# Mutating an antibody Fv against a bacterial DUF4160 domain-containing protein

Target sequence: MAKVLREQGFRAVVYPNDHRPAHVHVIEAESEAVFDLHCPGGPPALRENYGFSRQDLRKIETILSRQITDICERWRAIHGAA

Starting Fv, with heavy chain (HC) and light chain (LC) each numbered sequentially: VH: EVQLVESGGGLIQPGGSLRLSCAASGLTLSDYKMSWVRQAPGKGLEWVSVILYNGRTFYADSVKGRFTISRDNSKNTLYLQMNSLRAEDTAVYYCARLDDGLDSWGQGTLVTVSS VL: DIQMTQSPSSLSASVGDRVTITCQASQDINYYLNWYQQKPGKAPKLLIYDATTLQTGVPSRFSGSGSGTDFTFTISSLQPEDIATYYCQQGLNVPLTFGQGTRLEIK

This is the structural model for those sequences.
């Protein structure tokens, strides 16, 4: 697993065995979500939610959007073109 | 071919405990999300629980605190430990792989909770 | 929790008819809506995921459409083997809720 972001208690990770389309797993102590990245420029979109509130999901989306270019470059480095 | 085979169902009194097993072949359980879904006789489908590939677990409110989903990767087997059983837990219990939807299902095992 | 409401609860149709079942979510679920077929005495079978994508091996007479809160499942030409109960299910948030089911019978 490759960490691509850590901010405000959230981790965004890319797994080596993940499949297209490009996505990240966002992990916090008791919650997890998957966001489709829509590389290269987003916008990131929620795909799966396990335990995050709507408020947390909006916060996560904002964080991912701000860093979408770097996250997409990291996805490409691990998996090739999205 | 993916095969999921549930076992461990039966008749139990209210307040009792039962452990269901789901033996998998044709897939490595730790690579997937796995779920339990139940269906009371003559009723619809109700999601019960999921275990993610990283071991995180989530439960329907109706079973939270009473049921525990787990897996043994060395046996490639999924479990549902059911405690403090109630009459409303009577159902056929299915294990299923959660990928894009619940794309592989076992045959189900019947749990009857009755005096 | 996201509630899923199917319509109708049951229907009868003749072989060759076009059959339509609808599903409504209580919140926007984007495209994360799945359709299952359950034949009497059998486990459910995934037919359609992400609202429109046919699972491998599913006949092309089955189709799905919709997004957001309103979804439609269609059988273009009903066959005798399509006797079953059909369920929609949202895959966006736990709890992964199902519709109440639509029982389909052949006249």
């Amino acid at each position: 697993m490759a960490k691509v972001l850590r901010e405000q208690g959230f981790r965004a990770v890319v797994y080596p065995n993940d499949h297209r389309p490009a996505h990240v797993h966002v992990i916090e102590a008791e919650s997890e979500a998957v966001f489709d990245l829509h590389c290269p420029g987003g916008p990131p979109a929620l795909r799966e939610n396990y335990g995050f509130s709507r408020q947390d999901l909006r916060k996560i989306e904002t964080i991912l959007s701000r860093q979408i270019t770097d996250i997409c470059e990291r996805w490409r480095a691990i998996h090739g073109a999205a | 071919e993916v095969q999921l085979v549930e076992s461990g169902g039966g008749l139990i009194q209210p307040g009792g405990s039962l452990r269901l097993s789901c033996a998998a072949s044709g897939l490595t359980l730790s690579d997937y999300k796995m779920s339990w879904v139940r269906q009371a006789p003559g009723k619809g489908l109700e999601w019960v629980s999921v275990i993610l590939y990283n071991g995180r677990t989530f439960y329907a409110d109706s079973v939270k605190g009473r049921f525990t989903i787990s897996r043994d990767n060395s046996k490639n087997t999924l479990y549902l430990q059911m405690n403090s059983l109630r009459a409303e837990d009577t159902a056929v219990y299915y294990c299923a792989r959660l990928d894009d939807g619940l794309d592989s299902w076992g045959q189900g095992t019947l749990v009857t909770v009755s005096s | 929790d996201i509630q899923m409401t199917q319509s109708p609860s049951s229907l009868s149709a003749s072989v060759g008819d076009r059959v339509t079942i609808t599903c409504q979510a209580s919140q926007d679920i984007n495209y994360y809506l799945n359709w299952y077929q359950q034949k009497p005495g059998k486990a459910p079978k995934l037919l359609i995921y992400d609202a429109t994508t046919l699972q491998t091996g599913v006949p092309s007479r089955f189709s799905g459409s919709g997004s957001g809160t309103d979804f439609t499942f269609t059988i273009s030409s009903l066959q005798p083997e399509d006797i079953a109960t059909y369920y929609c299910q949202q895959g966006l948030n736990v709890p992964l809720t199902f519709g109440q089911g639509t029982r389909l019978e052949i006249k």

All structures and outcomes here were computed, not measured.

## Threonine in place of LC Tyr32

This CDR-L1 mutation was predicted to improve binding. Tyrosine had hydrogen-bonded to target Asp36 and lain against Arg47; threonine bonded to the Arg47 backbone. LC Tyr31 took over the Asp36 bond and LC Asp50 formed a salt bridge with Arg47, perhaps because the smaller side chain made room. The variant became the parent.

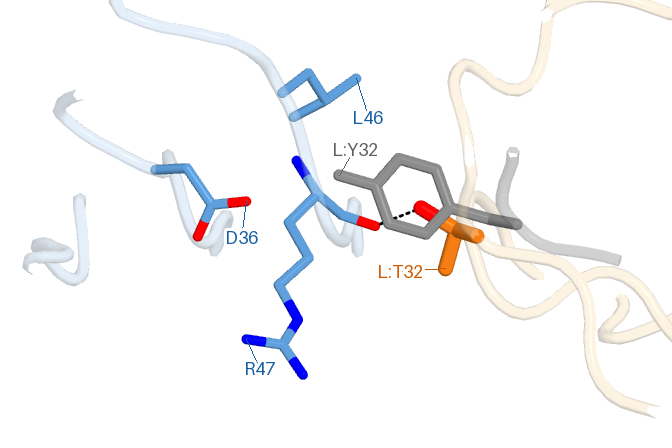
Threonine in place of LC Tyr32 near target Asp36, Leu46 and Arg47, with the old side chain gray, the new orange and the target blue. In every panel, a dashed line is a polar contact in that particular model; the text counts only contacts that most of the models share.

## Tyrosine in place of HC Asp99, glutamate in place of HC Asp100

These CDR-H3 mutations together ranked higher. Asp99 had lacked a stable contact, whereas tyrosine packed against target His19 and hydrogen-bonded to it. Glutamate preserved the salt bridge to target Arg47, though not aspartate's bond to His19. Both were carried forward, their separate contributions unknown.

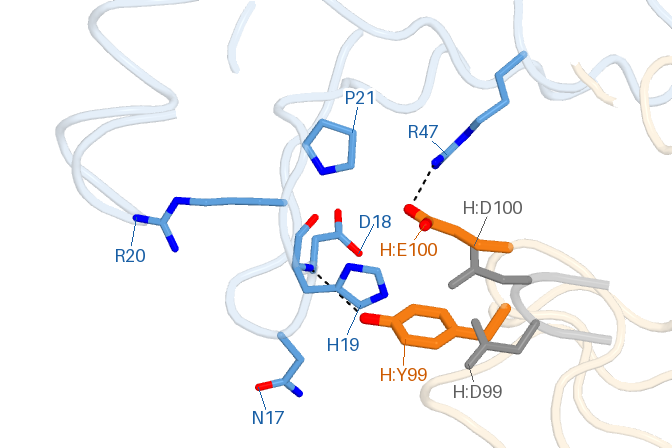
HC Tyr99 and Glu100 near target His19, Arg20 and Arg47.

## Histidine in place of HC Arg56

The mutation was predicted to be neutral, so the parent stayed. Both side chains rested against target Glu30, but only arginine bonded to the Ala29 backbone. That CDR-H2 hydrogen bond apparently mattered little.

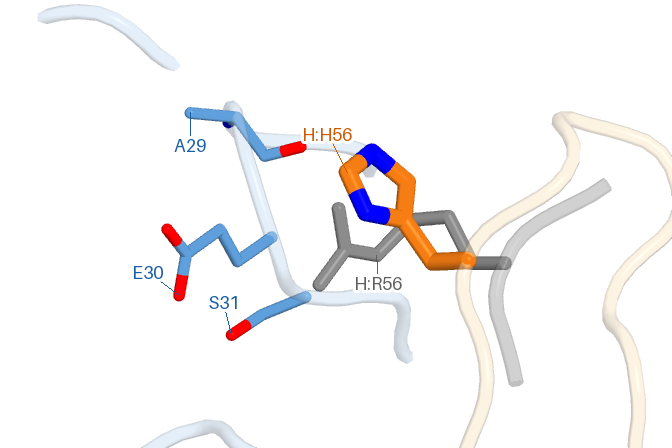
HC His56 beside target Ala29, Glu30 and Ser31.

## Histidine in place of HC Tyr53, isoleucine in place of HC Tyr99

This variant underperformed in silico and was dropped. Tyr53 had packed against target Tyr15 and His25, hydrogen-bonding to the latter; histidine only grazed Tyr15 and Glu32. Isoleucine lost the contacts with target His19. Both replacements probably lacked the reach of tyrosine's ring and hydroxyl.

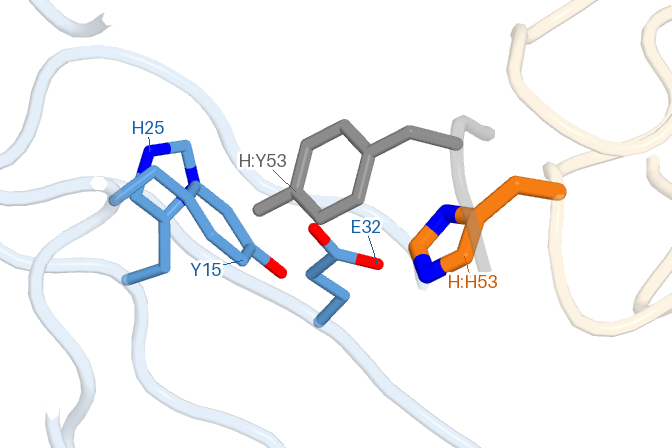
HC His53 with target Tyr15, His25 and Glu32.

## Histidine in place of HC Phe58, tryptophan in place of LC Leu96

Predicted affinity increased, and both mutations were kept. Histidine packed against target Tyr50 as phenylalanine had. In CDR-L3, tryptophan reached the same ring, which leucine had not steadily contacted. Enclosing Tyr50 with aromatics may have helped, although CDR-H3 also gained contacts with target Arg20.

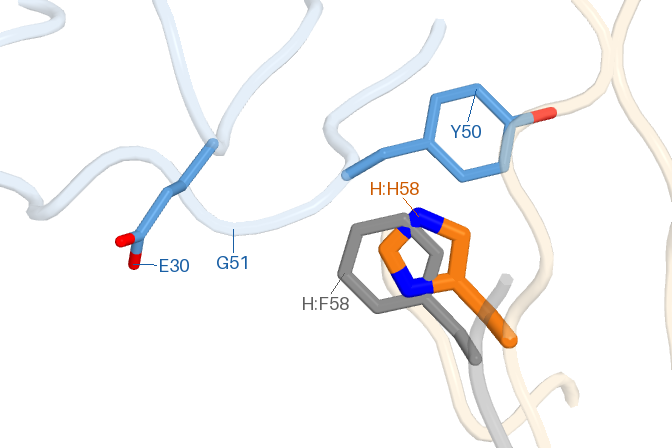
HC His58 near target Glu30, Tyr50 and Gly51.

## Threonine in place of LC Tyr31, glutamate in place of LC Leu92

The pair ranked far lower and was discarded. Tyr31 had bonded to target Asp36 and lain against His38 and Ala45, while Leu92 had packed against Leu46 and Arg47. The variant's placement was too uncertain to assign contacts, but a charge beside nonpolar Leu46 could have been costly.

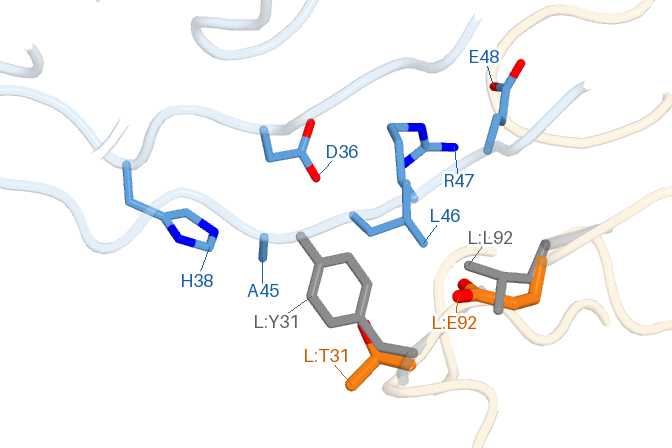
LC Thr31 and Glu92, overlaid on the parent's pose, near target Asp36, Leu46 and Arg47.

## Serine in place of LC Asn93

This CDR-L3 mutation was predicted to be deleterious and was not retained. Serine still hydrogen-bonded to target Asn49, so the local contacts did not explain the decline. Farther away, HC contacts with target Asn17 and Arg20 disappeared.

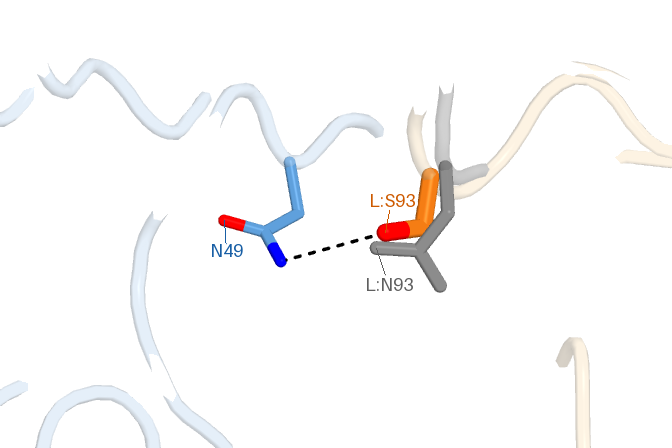
LC Ser93 beside target Asn49.

## Arginine in place of LC Tyr31, glycine in place of LC Asn93

Predicted affinity decreased sharply, leaving the parent unchanged. Arginine found no lasting replacement for tyrosine's contacts, and glycine, lacking a side chain, gave up the hydrogen bond to target Asn49. LC Thr32 also lost its packing against target Arg47, and LC Asp50 its salt bridge, suggesting a wider loosening.

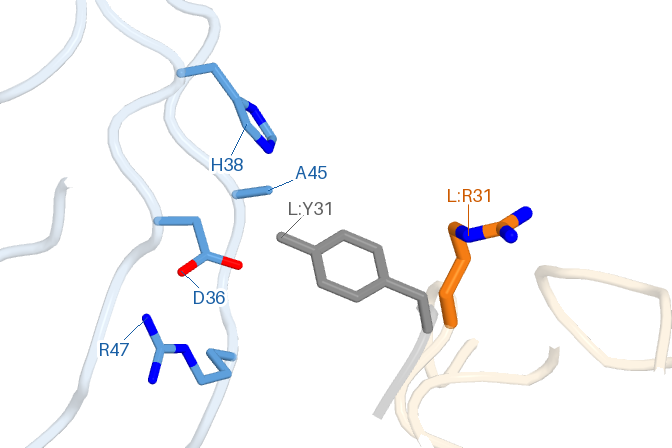
LC Arg31 near target Asp36, His38, Ala45 and Arg47.

## Tyrosine in place of HC Leu52, asparagine in place of HC Leu98

The variant underperformed badly in silico and was set aside. Leu52 in CDR-H2 had packed against target Tyr50, and Leu98 in CDR-H3 had brushed Glu48 and Tyr50. No reliable binding arrangement emerged, so crowding by tyrosine or added polarity from asparagine remained only possible causes.

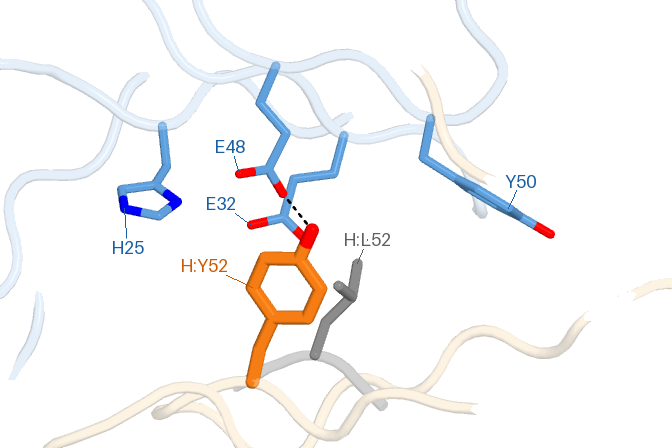
HC Tyr52 with target His25, Glu32, Glu48 and Tyr50.

## Glutamine in place of HC Asn54

This CDR-H2 variant ranked level with the parent, which was retained. Asparagine had only skimmed target Glu32; the longer glutamine reached Met1 and hydrogen-bonded to Tyr15. Other contacts came and went, and the additions brought no net predicted benefit.

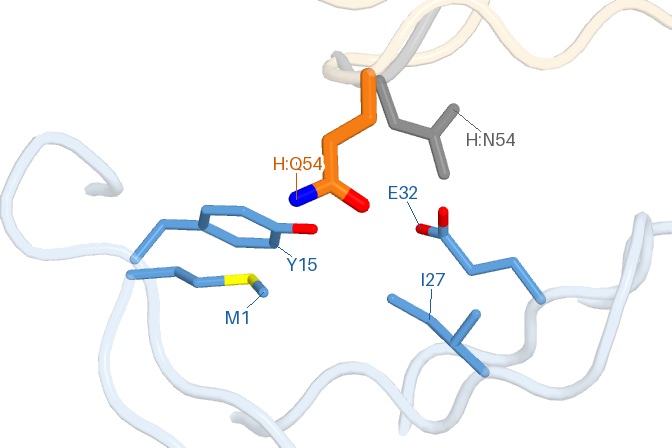
HC Gln54 near target Met1, Tyr15, Ile27 and Glu32.

## Aspartate in place of HC Asn54

Aspartate was predicted to be beneficial and was adopted. It made only marginal contact, with target Ile27. HC Lys33 gained a salt bridge to target Glu32 and, with HC Val50, packed against Tyr50. The glutamine variant had shown those same gains, so the contacts left the difference unexplained.

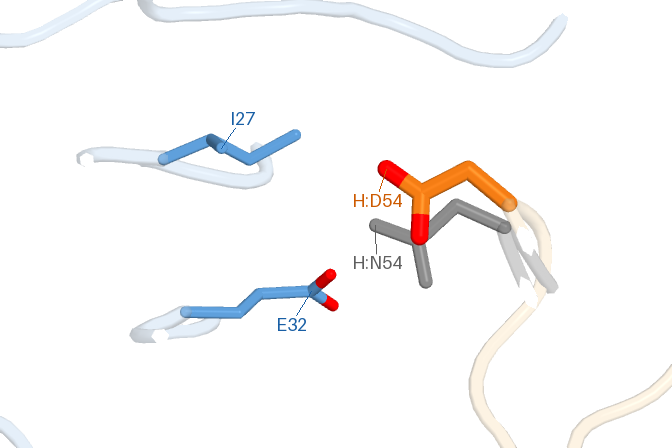
HC Asp54 near target Ile27 and Glu32.

## Arginine in place of HC Lys33, leucine in place of HC Tyr53, glutamine in place of LC Asn93

Together these were predicted to impair binding, and none was kept. In CDR-H1, arginine held lysine's salt bridge to target Glu48 but lost Glu32 and Tyr50. Leucine still touched target Tyr15, without tyrosine's His25 packing or Asp18 hydrogen bond. Glutamine preserved the bond to target Asn49. Removing Tyr53 had again accompanied a decline, though never alone.

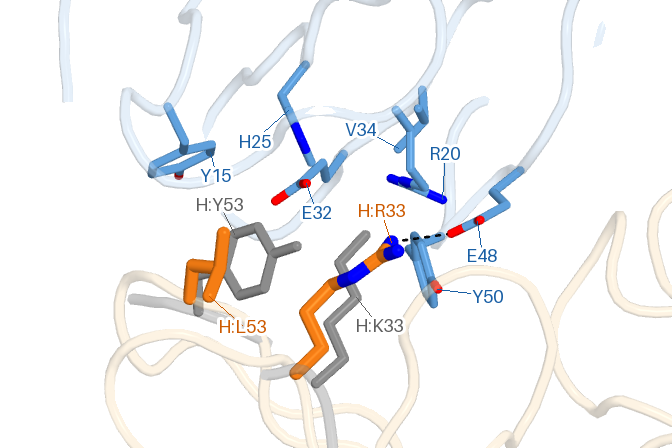
HC Arg33 and Leu53 near target Tyr15, His25, Glu32, Glu48 and Tyr50.

## Aspartate in place of LC Tyr31

This variant ranked lower and was dropped. It exchanged the hydrogen bond to target Asp36 for a salt bridge with Arg47, while HC Tyr53 lost its bond to target Asp18. Arg47 already had a partner in LC Asp50, so another carboxylate may have added little.

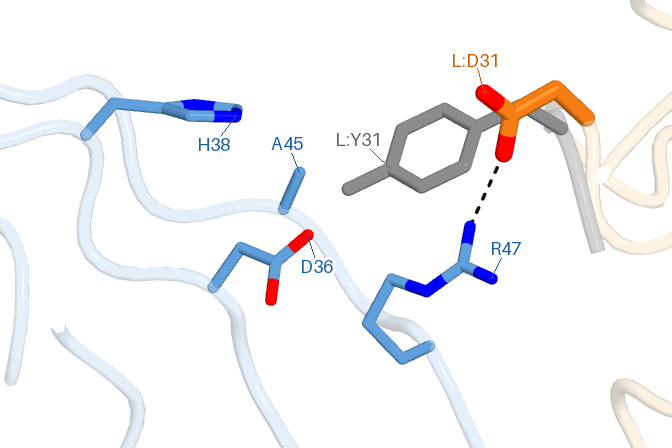
LC Asp31 with target Asp36, His38, Ala45 and Arg47.

## Tyrosine in place of HC Lys33, glutamate in place of HC Tyr99, alanine in place of LC Val94

The combination was predicted to impair binding severely and was discarded. Tyr33 hydrogen-bonded to target His25 and Glu32 but could not reproduce lysine's salt bridges to Glu32 and Glu48. Glu99 traded packing against target Arg20 for a salt bridge, and Ala94 kept valine's contacts with target Asn49 and Tyr50. Leaving the two glutamates without their positive partner was a plausible cause.

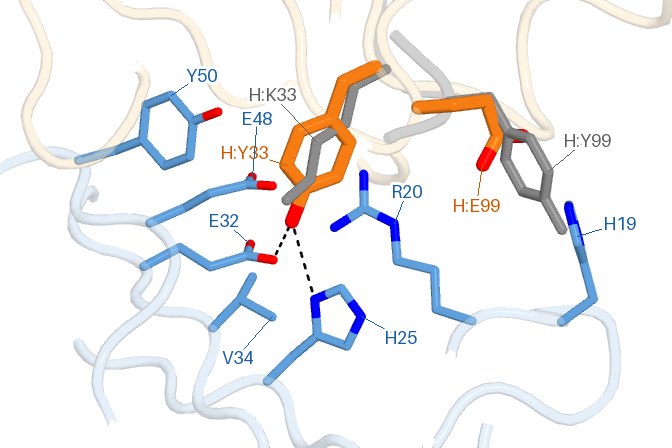
HC Tyr33 and Glu99 near target Arg20, His25, Glu32 and Glu48.

## Histidine in place of LC Leu92, asparagine in place of LC Val94

Predicted affinity decreased, so the parent stood. The backbone bonds to target Asn49 survived, and the new residues added hydrogen bonds to the backbones of Arg47 and Gly51, although position 92 stopped packing against Arg47. Burying polar groups costs solvation, which the new bonds may not have repaid.

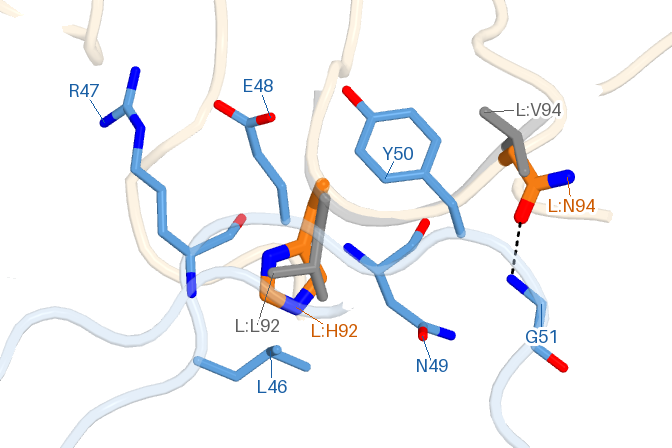
LC His92 and Asn94 along target Leu46 to Gly51.

## Methionine in place of HC Glu100, isoleucine in place of LC Thr32, histidine in place of LC Asn93

This variant outperformed the parent in silico and replaced it. Glutamate had packed against target Arg20; methionine also covered Arg47. Isoleucine stayed against Arg47 without threonine's hydrogen bond, and histidine added packing to the bond with target Asn49. Arginine's hydrocarbon stem can suit nonpolar neighbors, though no mutation was tested separately.

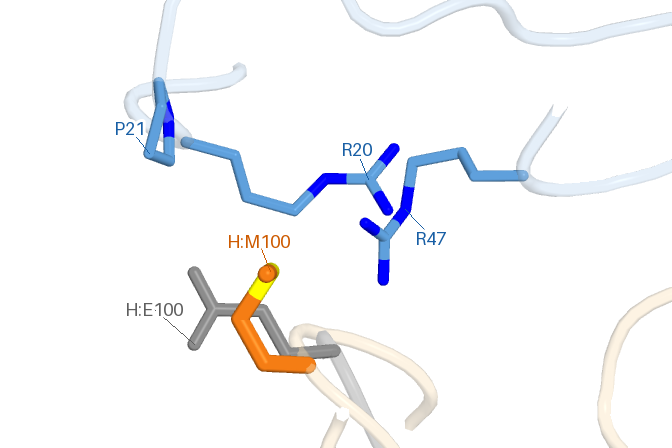
HC Met100 with target Arg20, Pro21 and Arg47.

## Tryptophan in place of LC Leu92, proline in place of LC Val94

These mutations were predicted to be strongly deleterious and were not kept. The model could not place the variant with confidence. Both original residues had made backbone hydrogen bonds with target Asn49. Proline has no backbone NH to donate, and tryptophan may have been too bulky beside target Leu46.

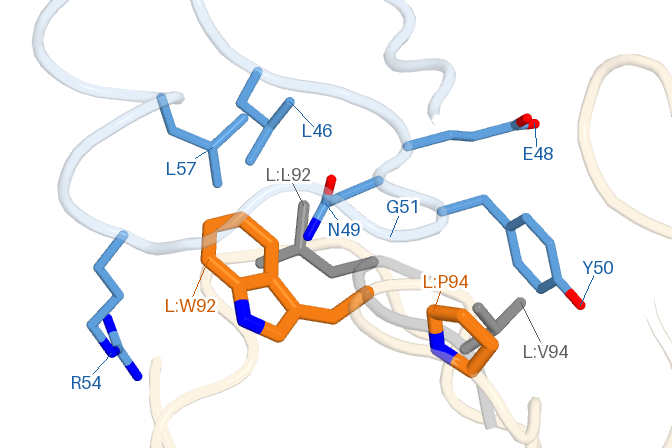
LC Trp92 and Pro94 near target Leu46, Asn49 and Tyr50.

## Arginine in place of HC Lys33, lysine in place of LC Tyr31

The pair ranked higher and was carried forward. Arginine kept the salt bridge to target Glu48, lost the one to Glu32, and hydrogen-bonded to Tyr50 where lysine had packed. Lys31 gave up the bond to target Asp36 and lay near the like-charged Arg47. These contacts did not readily explain the gain, and both positions had changed in lower-ranking variants, so context probably mattered.

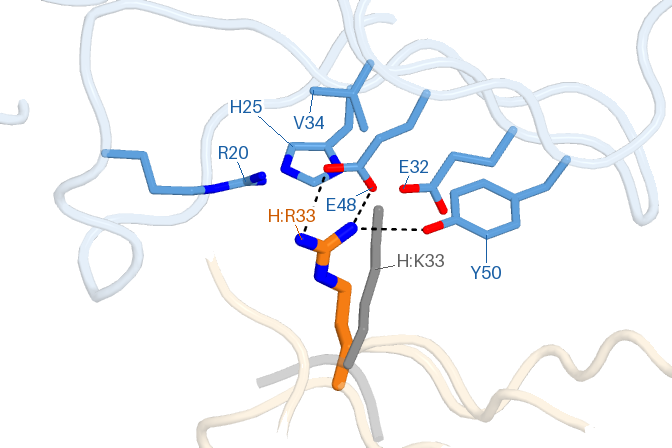
HC Arg33 near target Arg20, Glu32, Glu48 and Tyr50.

## The resulting design

That variant was the best overall, ranking far above the starting Fv with a confidently predicted interface.

Final sequence: VH: EVQLVESGGGLIQPGGSLRLSCAASGLTLSDYRMSWVRQAPGKGLEWVSVILYDGRTHYADSVKGRFTISRDNSKNTLYLQMNSLRAEDTAVYYCARLYMGLDSWGQGTLVTVSS VL: DIQMTQSPSSLSASVGDRVTITCQASQDINKILNWYQQKPGKAPKLLIYDATTLQTGVPSRFSGSGSGTDFTFTISSLQPEDIATYYCQQGLHVPWTFGQGTRLEIK

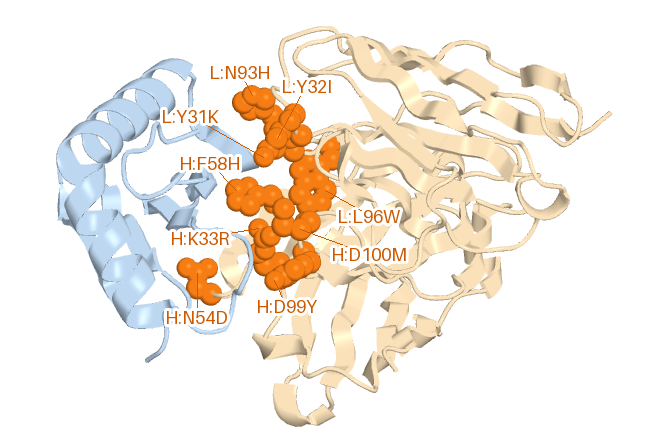
The final complex, with the target pale blue, the binder pale orange and side chains that differed from the start as orange spheres.

## What the predictions favored

The interface centered on the target strand from Leu46 to Tyr50. The predictions favored surrounding target Tyr50 with nonpolar and aromatic side chains (HC Val50, Leu52 and His58; LC Val94 and Trp96), and pairing target Glu48 with a positive charge at HC 33. LC Leu92 and Val94 supplied backbone bonds to target Asn49, which LC His93 also contacted.

Target Arg47 was suited by a salt bridge from LC Asp50 and packing from LC Ile32 and Leu92. The target loop around Arg20 accommodated HC Tyr99 and Met100, while HC Tyr53 covered target Tyr15, Asp18 and His25. Aspartate was favored at HC 54 for unclear reasons, and results at LC 31 were mixed.

The predictions argued against polar or bulky residues at LC 92, proline at LC 94, very small residues at LC 93, removing the charge at HC 33, and replacing HC Leu52, Tyr53 or Tyr99, although most of this evidence came from combined mutations. An extra hydrogen bond or salt bridge did not by itself ensure a higher rank.